# Reading a minibinder interface on an oxidoreductase

A phenylalanine on one of the target's strands offers its aromatic ring to an approaching binder, with a histidine-bearing loop and several charged side chains nearby. The target is an oxidoreductase family protein, possibly a single domain of it, and the binder is a helical minibinder of 64 residues.

Target sequence: MDRQYYRARLEKKILLSEPAQCFHLEFSIPELESFDFQPGQFVSFVATDERGKHQMRAYSLASAPRGASFDVCVNRVAGGFFSNLLCDLKPGQEVEFHGPHGMFVLRAPLTDSILIATGTGIAPVRGFVEWLFPEEGESRSEGREIWLVYGTRHASEVYYEDHFERVAAKHANFHYVKTLSRPDESWTGHRGYVQDHVARIVHERRAKHGAVTAPKGADFDIRAYICGLNEMVAANRERLKEMGWDRKQIVFERYD

Starting binder: MTKEELIDILEEEGSKLNSLHIEFLRKNEVNEAERREILRELIAHMERHGGDPADIEKHKALLQ

Here is the predicted structure of the unmutated complex.
């Protein structure tokens, strides 16, 4: 198989959650001048284990395209070859990969969009947000209403919160909804599962705006992008279909 | 089954593995034996990750 492989060099490793053993990893690719991917795509890391067995595992890109680099979000899994390899990687060490791959990408023309995530399913969604609302330069959101609905069990498991809060503070068309299913007593924010908040957003948008014309060239006036655990993905897909959404309005990717 | 039918099946499952298989199917000429192997891999993946049992049985039936 004549697949093109590159070596990614770890530049920075940031602990996102000690209890979850979740890390943000920033890679450069010394072999390339640029790494051209679409937000939401993934790479497959490859290695040979100590028994000589070829190992491969896909990780969503947690960043927008930016030169010859990409970020990933990795939680350590007991017995997992790549999750432990990547979580133990030190700056300056390299890992082989191929990519980019995947079809969990923003659709053109851009519409109002509800981005829905749980757990490390936030990784490709962070890439969407960084691309639509870059820290430097002009917004790429085209004035569309963008919601992020991010659900976790506890407040300590909300990854990238500072980034999403900065985007929400700067951009009136970005609406950050974080919800906890098991909050402690001090929590004054939203509670419950993501699909209930998604349904509320859909109802409120319909009530406020009435009939909304789809952007020129688009089949629909709004889309949903769902990434996370199988049960969460299924629940949101079912709920939106019950509310009259066409399956083409729902873009999704399940965890492996 | 046809290549197009296999791509439709893979798209409905929405995993990263299926995206790699769709990419492969679109870029290469793929014979029936290769298509059958991709479907077997999908079934095995669904069994490991809690796929819908009814969909698993439907896909198994395509292998005859």
């Amino acid at each position: 198989m004549d697949r093109q492989y590159y070596r990614a060099r770890l530049e920075k490793k940031i602990l996102l959650s000690e209890p979850a053993q979740c890390f943000h990893l920033e890679f450069s690719i010394p072999e390339l001048e640029s790494f051209d991917f679409q937000p939401g795509q993934f790479v497959s890391f490859v290695a040979t284990d100590e028994r000589g067995k070829h190992q491969m595992r896909a990780y969503s890109l947690a960043s927008a395209p930016r030169g010859a680099s990409f970020d990933v979000c990795v939680n350590r899994v007991a017995g997992g070859f790549f999750s432990n390899l990547l979580c133990d990687l030190k700056p300056g060490q390299e890992v082989e990969f191929h990519g980019p791959h995947g079809m969990f990408v923003l659709r053109a023309p851009l519409t109002d969009s509800i981005l829905i995530a749980t757990g490390t399913g936030i990784a490709p969604v962070r890439g969407f947000v960084e691309w639509l609302f870059p820290e430097e330069g002009e917004s790429r959101s085209e004035g569309r209403e963008i919601w992020l609905v991010y659900g976790t069990r506890h407040a300590s498991e909300v990854y990238y919160e500072d980034h999403f809060e900065r985007v929400a503070a700067k951009h009136a068309n970005f609406h950050y909804v974080k919800t906890l299913s098991r909050p402690d007593e001090s929590w004054t924010g939203h509670r419950g599962y993501v699909q209930d908040h998604v349904a509320r957003i859909v109802h409120e948008r319909r009530a406020k705006h009435g009939a909304v014309t789809a952007p020129k060239g688009a089949d629909f006036d709004i889309r949903a992008y769902i990434c996370g655990l199988n049960e969460m993905v299924a629940a949101n897909r079912e709920r939106l279909k019950e509310m009259g959404w066409d399956r083409k309005q729902i873009v999704f990717e399940r965890y492996d | 089954m046809t290549k197009e039918e296999l791509i439709d099946i893979l798209e409905e499952e929405g995993s990263k593995l299926n995206s790699l298989h769709i990419e492969f199917l679109r870029k290469n000429e793929v014979n029936e034996a290769e298509r059958r192997e991709i479907l077997r891999e999908l079934i095995a993946h669904m069994e490991r990750h809690g796929g819908d049992p009814a969909d698993i049985e439907k896909h198994k039936a395509l292998l005859q």

All structures and changes in binding described here come from computation, not from measurement.

At the start, the binder's second helix lies across the site. Its K16, S19 and L20 gather around that phenylalanine, target F42, while its I22 and E23 meet target M103 and H101. Just before this helix, binder E13 and G14 hydrogen-bond to target R254, and binder E12 pairs with target R237. Each round mutates the working design, meaning the best so far, and is compared with it.

## Round 1: E23D

With E23D, predicted binding is weaker. Binder E23 hydrogen-bonds to target H101, and aspartate keeps the charge on a side chain one carbon shorter. Lost reach is a plausible cause, but the variant has no reliable pose in which to check it. The starting sequence remains the working design.

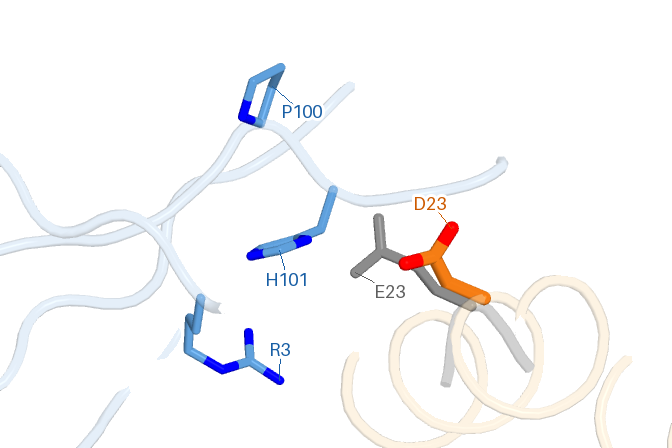
E23D near target R3, P100 and H101, with the old side chain gray, the new one orange and target residues blue. These views use one predicted model apiece and draw its polar contacts as dashes; the text follows the consensus of the predictions, so the two can differ.

## Round 2: E12Q and G14D

E12Q with G14D is far inferior by the score. Glutamine removes the charge behind binder E12's salt bridge to target R237. Aspartate adds a side chain in the loop where binder G14 bonds backbone to backbone with target R254. The model cannot place the variant confidently, and either mutation could be responsible. Neither is kept.

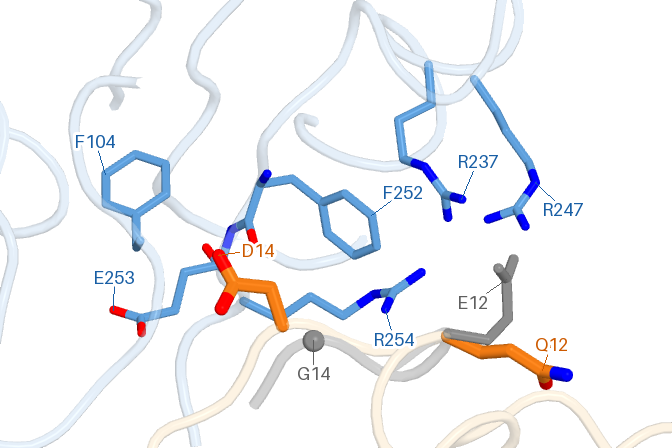
G14D and E12Q laid onto the earlier design's pose, near target R237, R247, F252 and R254.

## Round 3: S19Q

The modelled interface improves with S19Q. Serine at this second-helix position rests only against target F42. Glutamine keeps that contact, extends to target G102 and M103, and hydrogen-bonds to the M103 backbone and to E253. The likely advantage is length combined with an amide tip, which can both donate and accept hydrogen bonds. Q19 enters the working design.

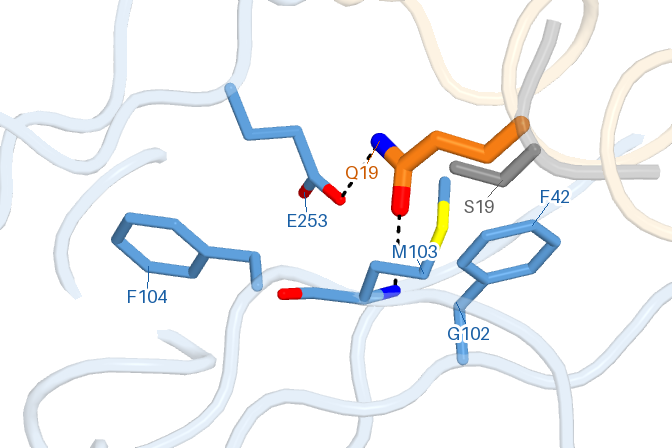
S19Q among target F42, G102, M103, F104 and E253.

## Round 4: E13D and L20Y

Carrying E13D and L20Y, the design is much less likely to bind, by the model. Binder E13 holds target R254 through its backbone, and binder L20 nestles against target F42 and H101. Tyrosine may be too bulky there, but no dependable pose emerges and the shortened residue 13 could also contribute. Both mutations are dropped.

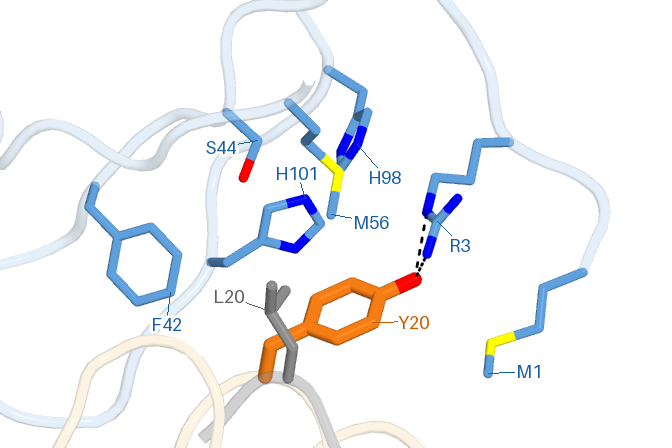
L20Y with target F42, M56, H98 and H101 among its neighbours.

## Round 5: E13Y

E13Y leaves predicted binding about the same. At this position in the first helix, tyrosine preserves the backbone hydrogen bond to target R254 and also lies against that residue. Binder E12 gains a backbone hydrogen bond to target R237. Extra contacts do not guarantee a better design, and the working design retains E13.

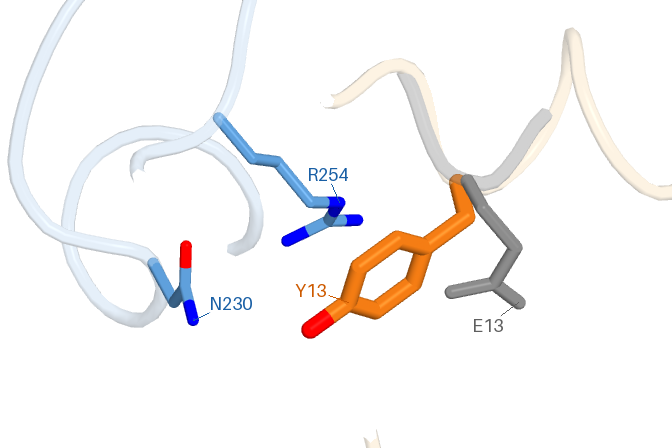
E13Y beside target N230 and R254.

## Round 6: E23P

The modelled interface deteriorates sharply with E23P. Proline cannot reproduce the glutamate's hydrogen bond to target H101, and it lacks the backbone NH that a helix normally uses. It may therefore distort the binder's second helix as well, although the pose is too uncertain to tell. E23 stays.

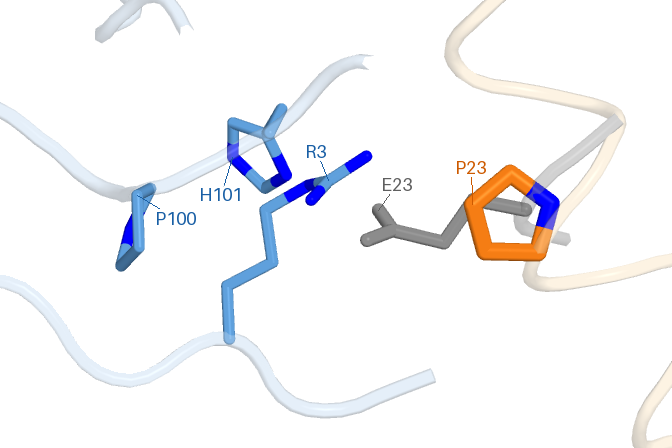
E23P laid onto the earlier design's pose, near target R3, P100 and H101.

## Round 7: G14L

Predicted binding is much weaker with G14L, and no trustworthy pose is found. Glycine takes up little room and adopts backbone angles that other residues resist. Either property could help this binder loop meet the backbone of target R254. A mutation at 14 is thus sufficient for a large loss, and the glycine is retained.

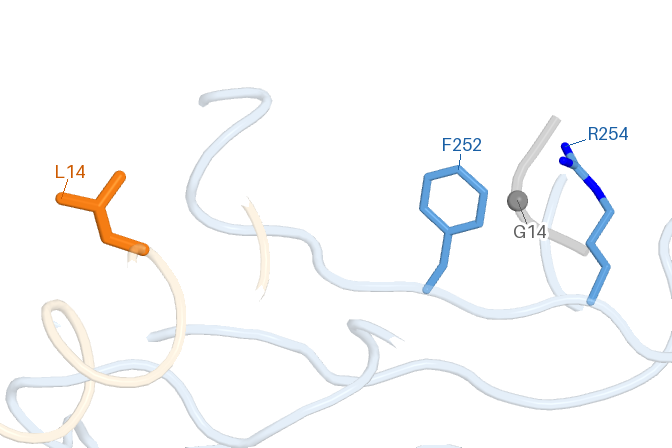
G14L laid onto the earlier design's pose, beside target F252 and R254.

## Round 8: K27E

K27E is inferior by the score. Neither lysine nor glutamate at this second-helix position touches the target consistently, so contacts do not explain the loss. Reversing the charge might affect helix stability or longer-range electrostatics. The working design keeps K27.

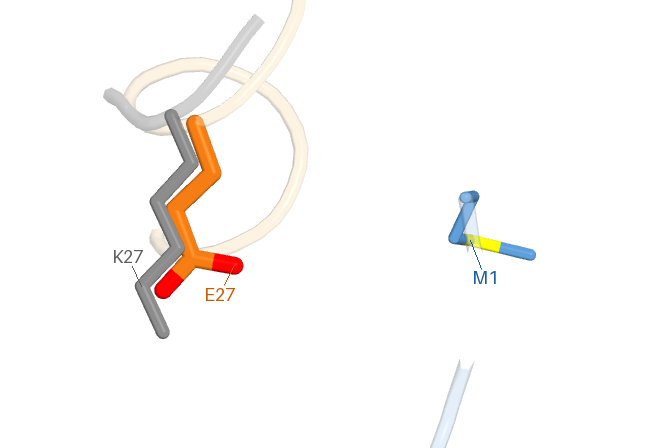
K27E with target M1 nearby.

## Round 9: E13Y and N18S

Together, E13Y and N18S make predicted binding much stronger. Binder Y13 again lies against target R254 and keeps the backbone hydrogen bond. Binder residue 18, in the second helix, has no lasting target contact as asparagine or serine, and binder F24 loses its contact with target M1.

E13Y alone made no clear difference in round 5, so N18S appears to matter, either by itself or in partnership with the tyrosine. The contacts do not reveal how. Both mutations join Q19 in the working design.

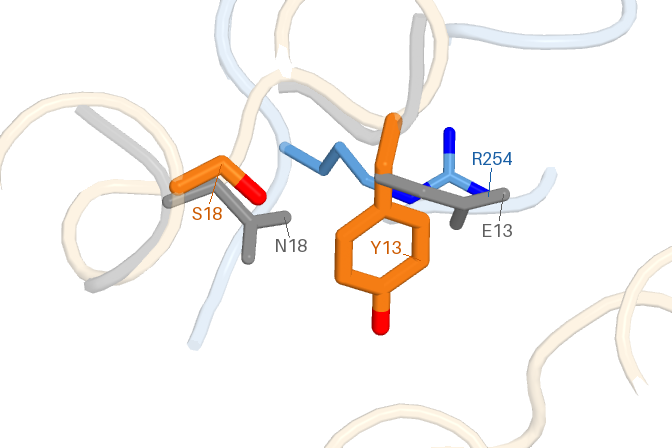
E13Y and N18S, with target R254.

## Round 10: H49N

H49N is roughly level by the score. In the binder's third helix, histidine leans on target D256, whereas the smaller asparagine only grazes D256 and N230. Binder F24 regains its contact with target M1. The histidine's packing seems dispensable, but with no gain the mutation is not adopted.

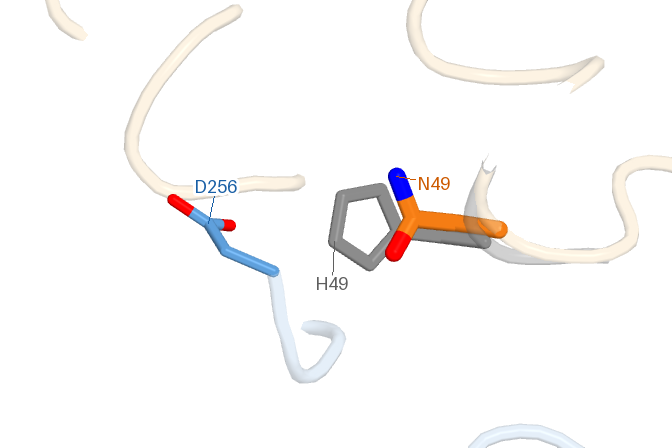
H49N next to target D256.

## Round 11: R48E and D55S

With R48E and D55S, the design is about as likely to bind, by the model. These positions, in the binder's third and fourth helices, make no sustained target contact before or after mutation, which fits the neutral outcome. The working design is unchanged.

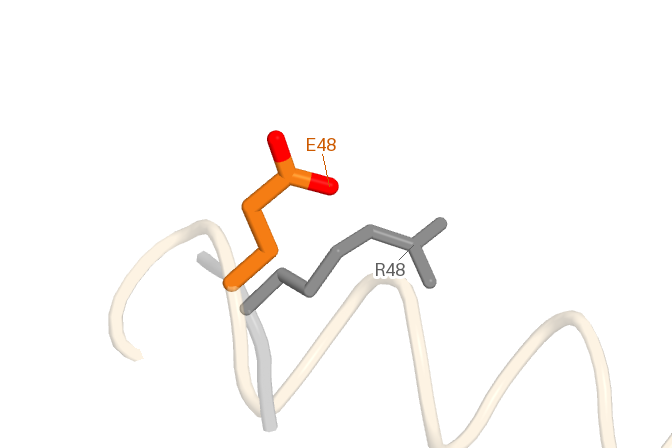
R48E, with no target residue close enough to be drawn.

## Round 12: L17K and L20W

The modelled interface deteriorates under L17K and L20W. Binder residue 17 merely brushes target D256 as leucine or lysine. Tryptophan at 20 keeps target H101 but exchanges F42 for R3, while binder Q19 gains a hydrogen bond to the backbone of target F104.

As in round 4, a large aromatic at 20 accompanies a loss, suggesting that leucine fits better beside F42. Both rounds include a second mutation, so this remains an inference. The pair is discarded.

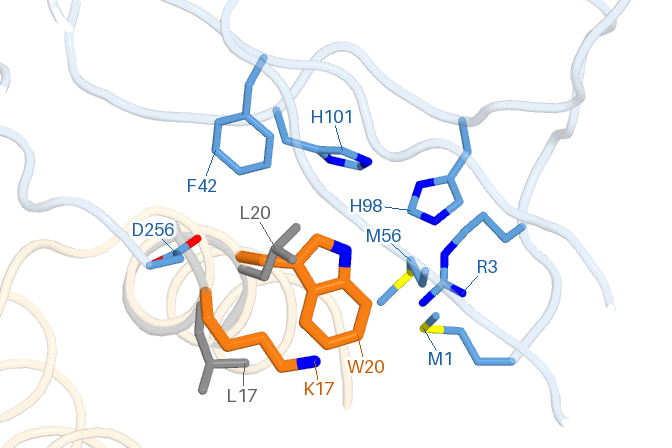
L20W and L17K among target R3, F42, H101 and D256.

## Round 13: E41K

Predicted binding hardly moves with E41K. Neither side chain at this third-helix position engages the target steadily. Unlike the charge reversal at binder position 27, this one is tolerated, but it is not carried forward.

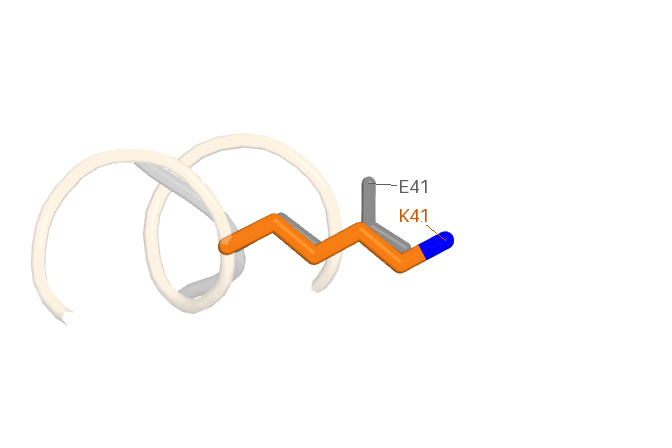
E41K, with no target residue within drawing range.

## Round 14: L17V and H49N

The modelled interface is essentially no better or worse with L17V and H49N. Binder V17 skims target D256, as leucine does. Binder N49 gives up the histidine's packing on D256 and makes a backbone hydrogen bond to target N230. Both positions appear permissive, and the working design stands.

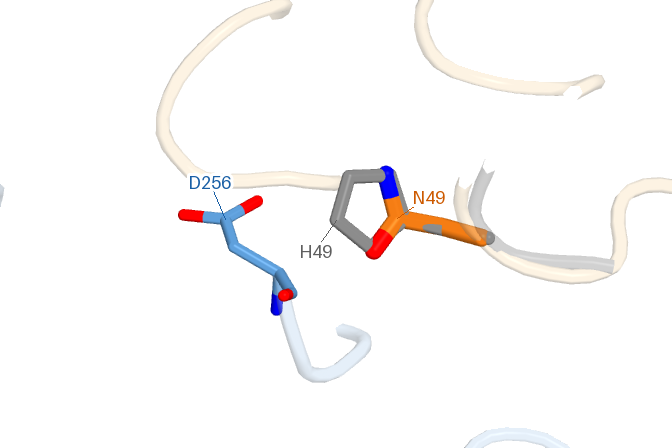
H49N near target D256.

## Round 15: L17V and E41K

L17V with E41K is comparable to the working design by the score. Binder residue 17 still has only a glancing contact with target D256, and residue 41 has no steady partner. This agrees with rounds 13 and 14, and neither mutation is taken up.

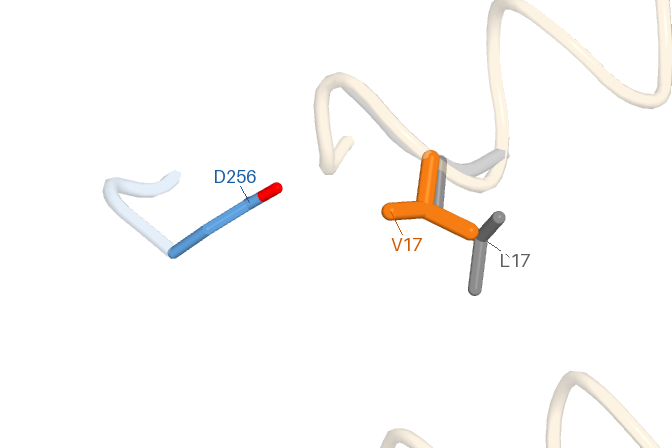
L17V near target D256.

## Round 16: E23L

E23L makes the design less likely to bind, by the model. In the working design, binder E23 rests on target H101 and hydrogen-bonds both to it and to the G102 backbone. Leucine cannot form those bonds and scarcely reaches H101. Taken with the aspartate and proline results, this suggests that the position needs both length and a polar tip. E23 is kept.

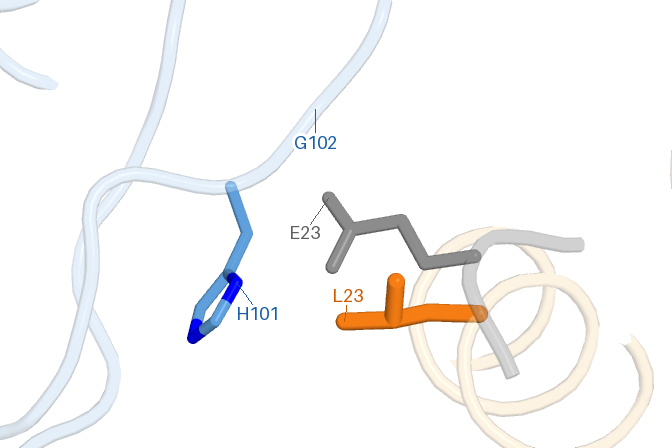
E23L beside target H101 and G102.

## Round 17: G14E

With G14E, predicted binding is far weaker. Binder E14 preserves the backbone pairing with target R254 and adds contact with F252. However, binder Q19 and I22 both lose their packing on target M103, while binder F24 touches target M1 again.

A side chain at 14 may shift how the following helix sits. Every variant that replaces this glycine fares much worse, whether the substitute is acidic or hydrophobic, so G14 remains.

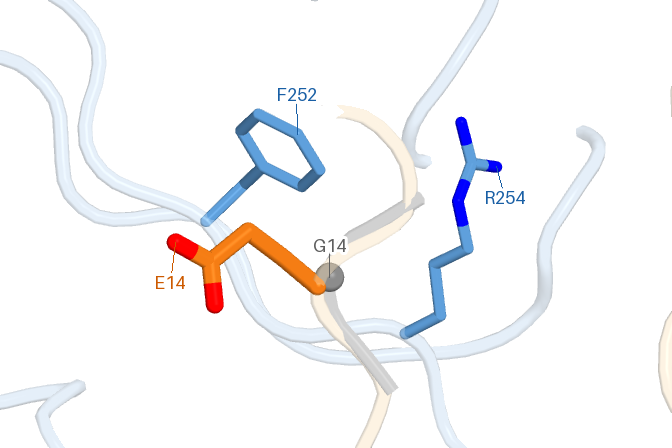
G14E next to target F252 and R254.

## Round 18: K16R

K16R produces no clear change in predicted binding. Binder K16 lies against target F42, A58, Y59, S60 and E253, with a hydrogen bond to S60, a salt bridge to E253 and a backbone hydrogen bond to D256. Arginine keeps the S60 bond and much of the packing. It loses the salt bridge and the D256 bond, but packs against and hydrogen-bonds to target Y255. The exchanges seem to balance, and K16 stays.

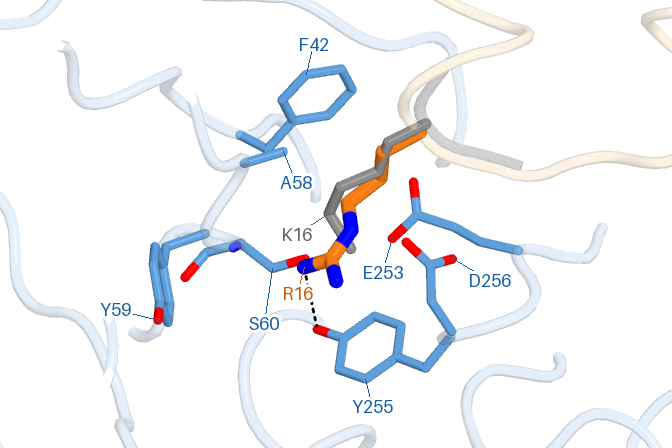
K16R among target F42, A58, S60, E253, Y255 and D256.

## What the target asks of a binder

The best design is the one from round 9, carrying E13Y, N18S and S19Q. It is far superior to the start by the score, and its interface is predicted with confidence.

Final binder: MTKEELIDILEEYGSKLSQLHIEFLRKNEVNEAERREILRELIAHMERHGGDPADIEKHKALLQ

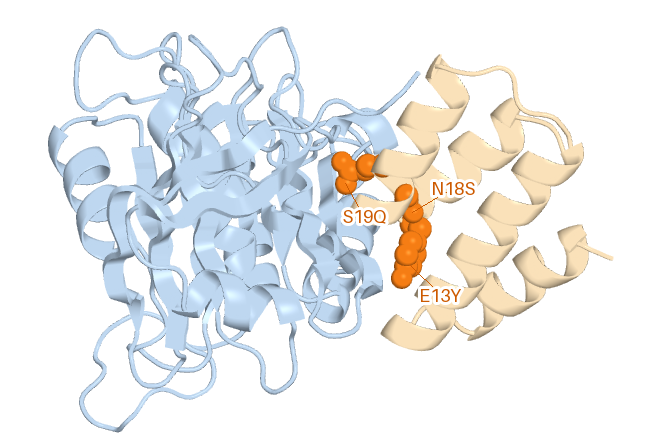
The final complex, with the target pale blue, the binder pale orange and side chains that differ from the start as orange spheres.

The predictions favor a helix laid across target F42 and the H101–M103 loop. On the binder, position 19 benefits from glutamine, long and polar enough to link target M103 and E253. Position 23 prefers glutamate for bonding to target H101 and G102. Position 16 accepts either lysine or arginine beside target S60 and E253. Leucine appears to suit position 20, and I22, never varied, covers target M103.

Ahead of that helix, the predictions favor glycine at binder position 14, paired with the backbone of target R254. They also favor Y13 and S18 together, for reasons the contacts leave open. Binder E12 forms salt bridges with target R237 and R247, though its charge is never tested alone. Binder H45 and H49 rest on target D256, and the substitutions tried at 41, 48, 49 and 55, like valine at 17, make little difference.

By the model, the changes to avoid are a side chain at binder position 14, a shorter, nonpolar or helix-breaking residue at 23, glutamate at 27 and, less certainly, a bulky aromatic at 20.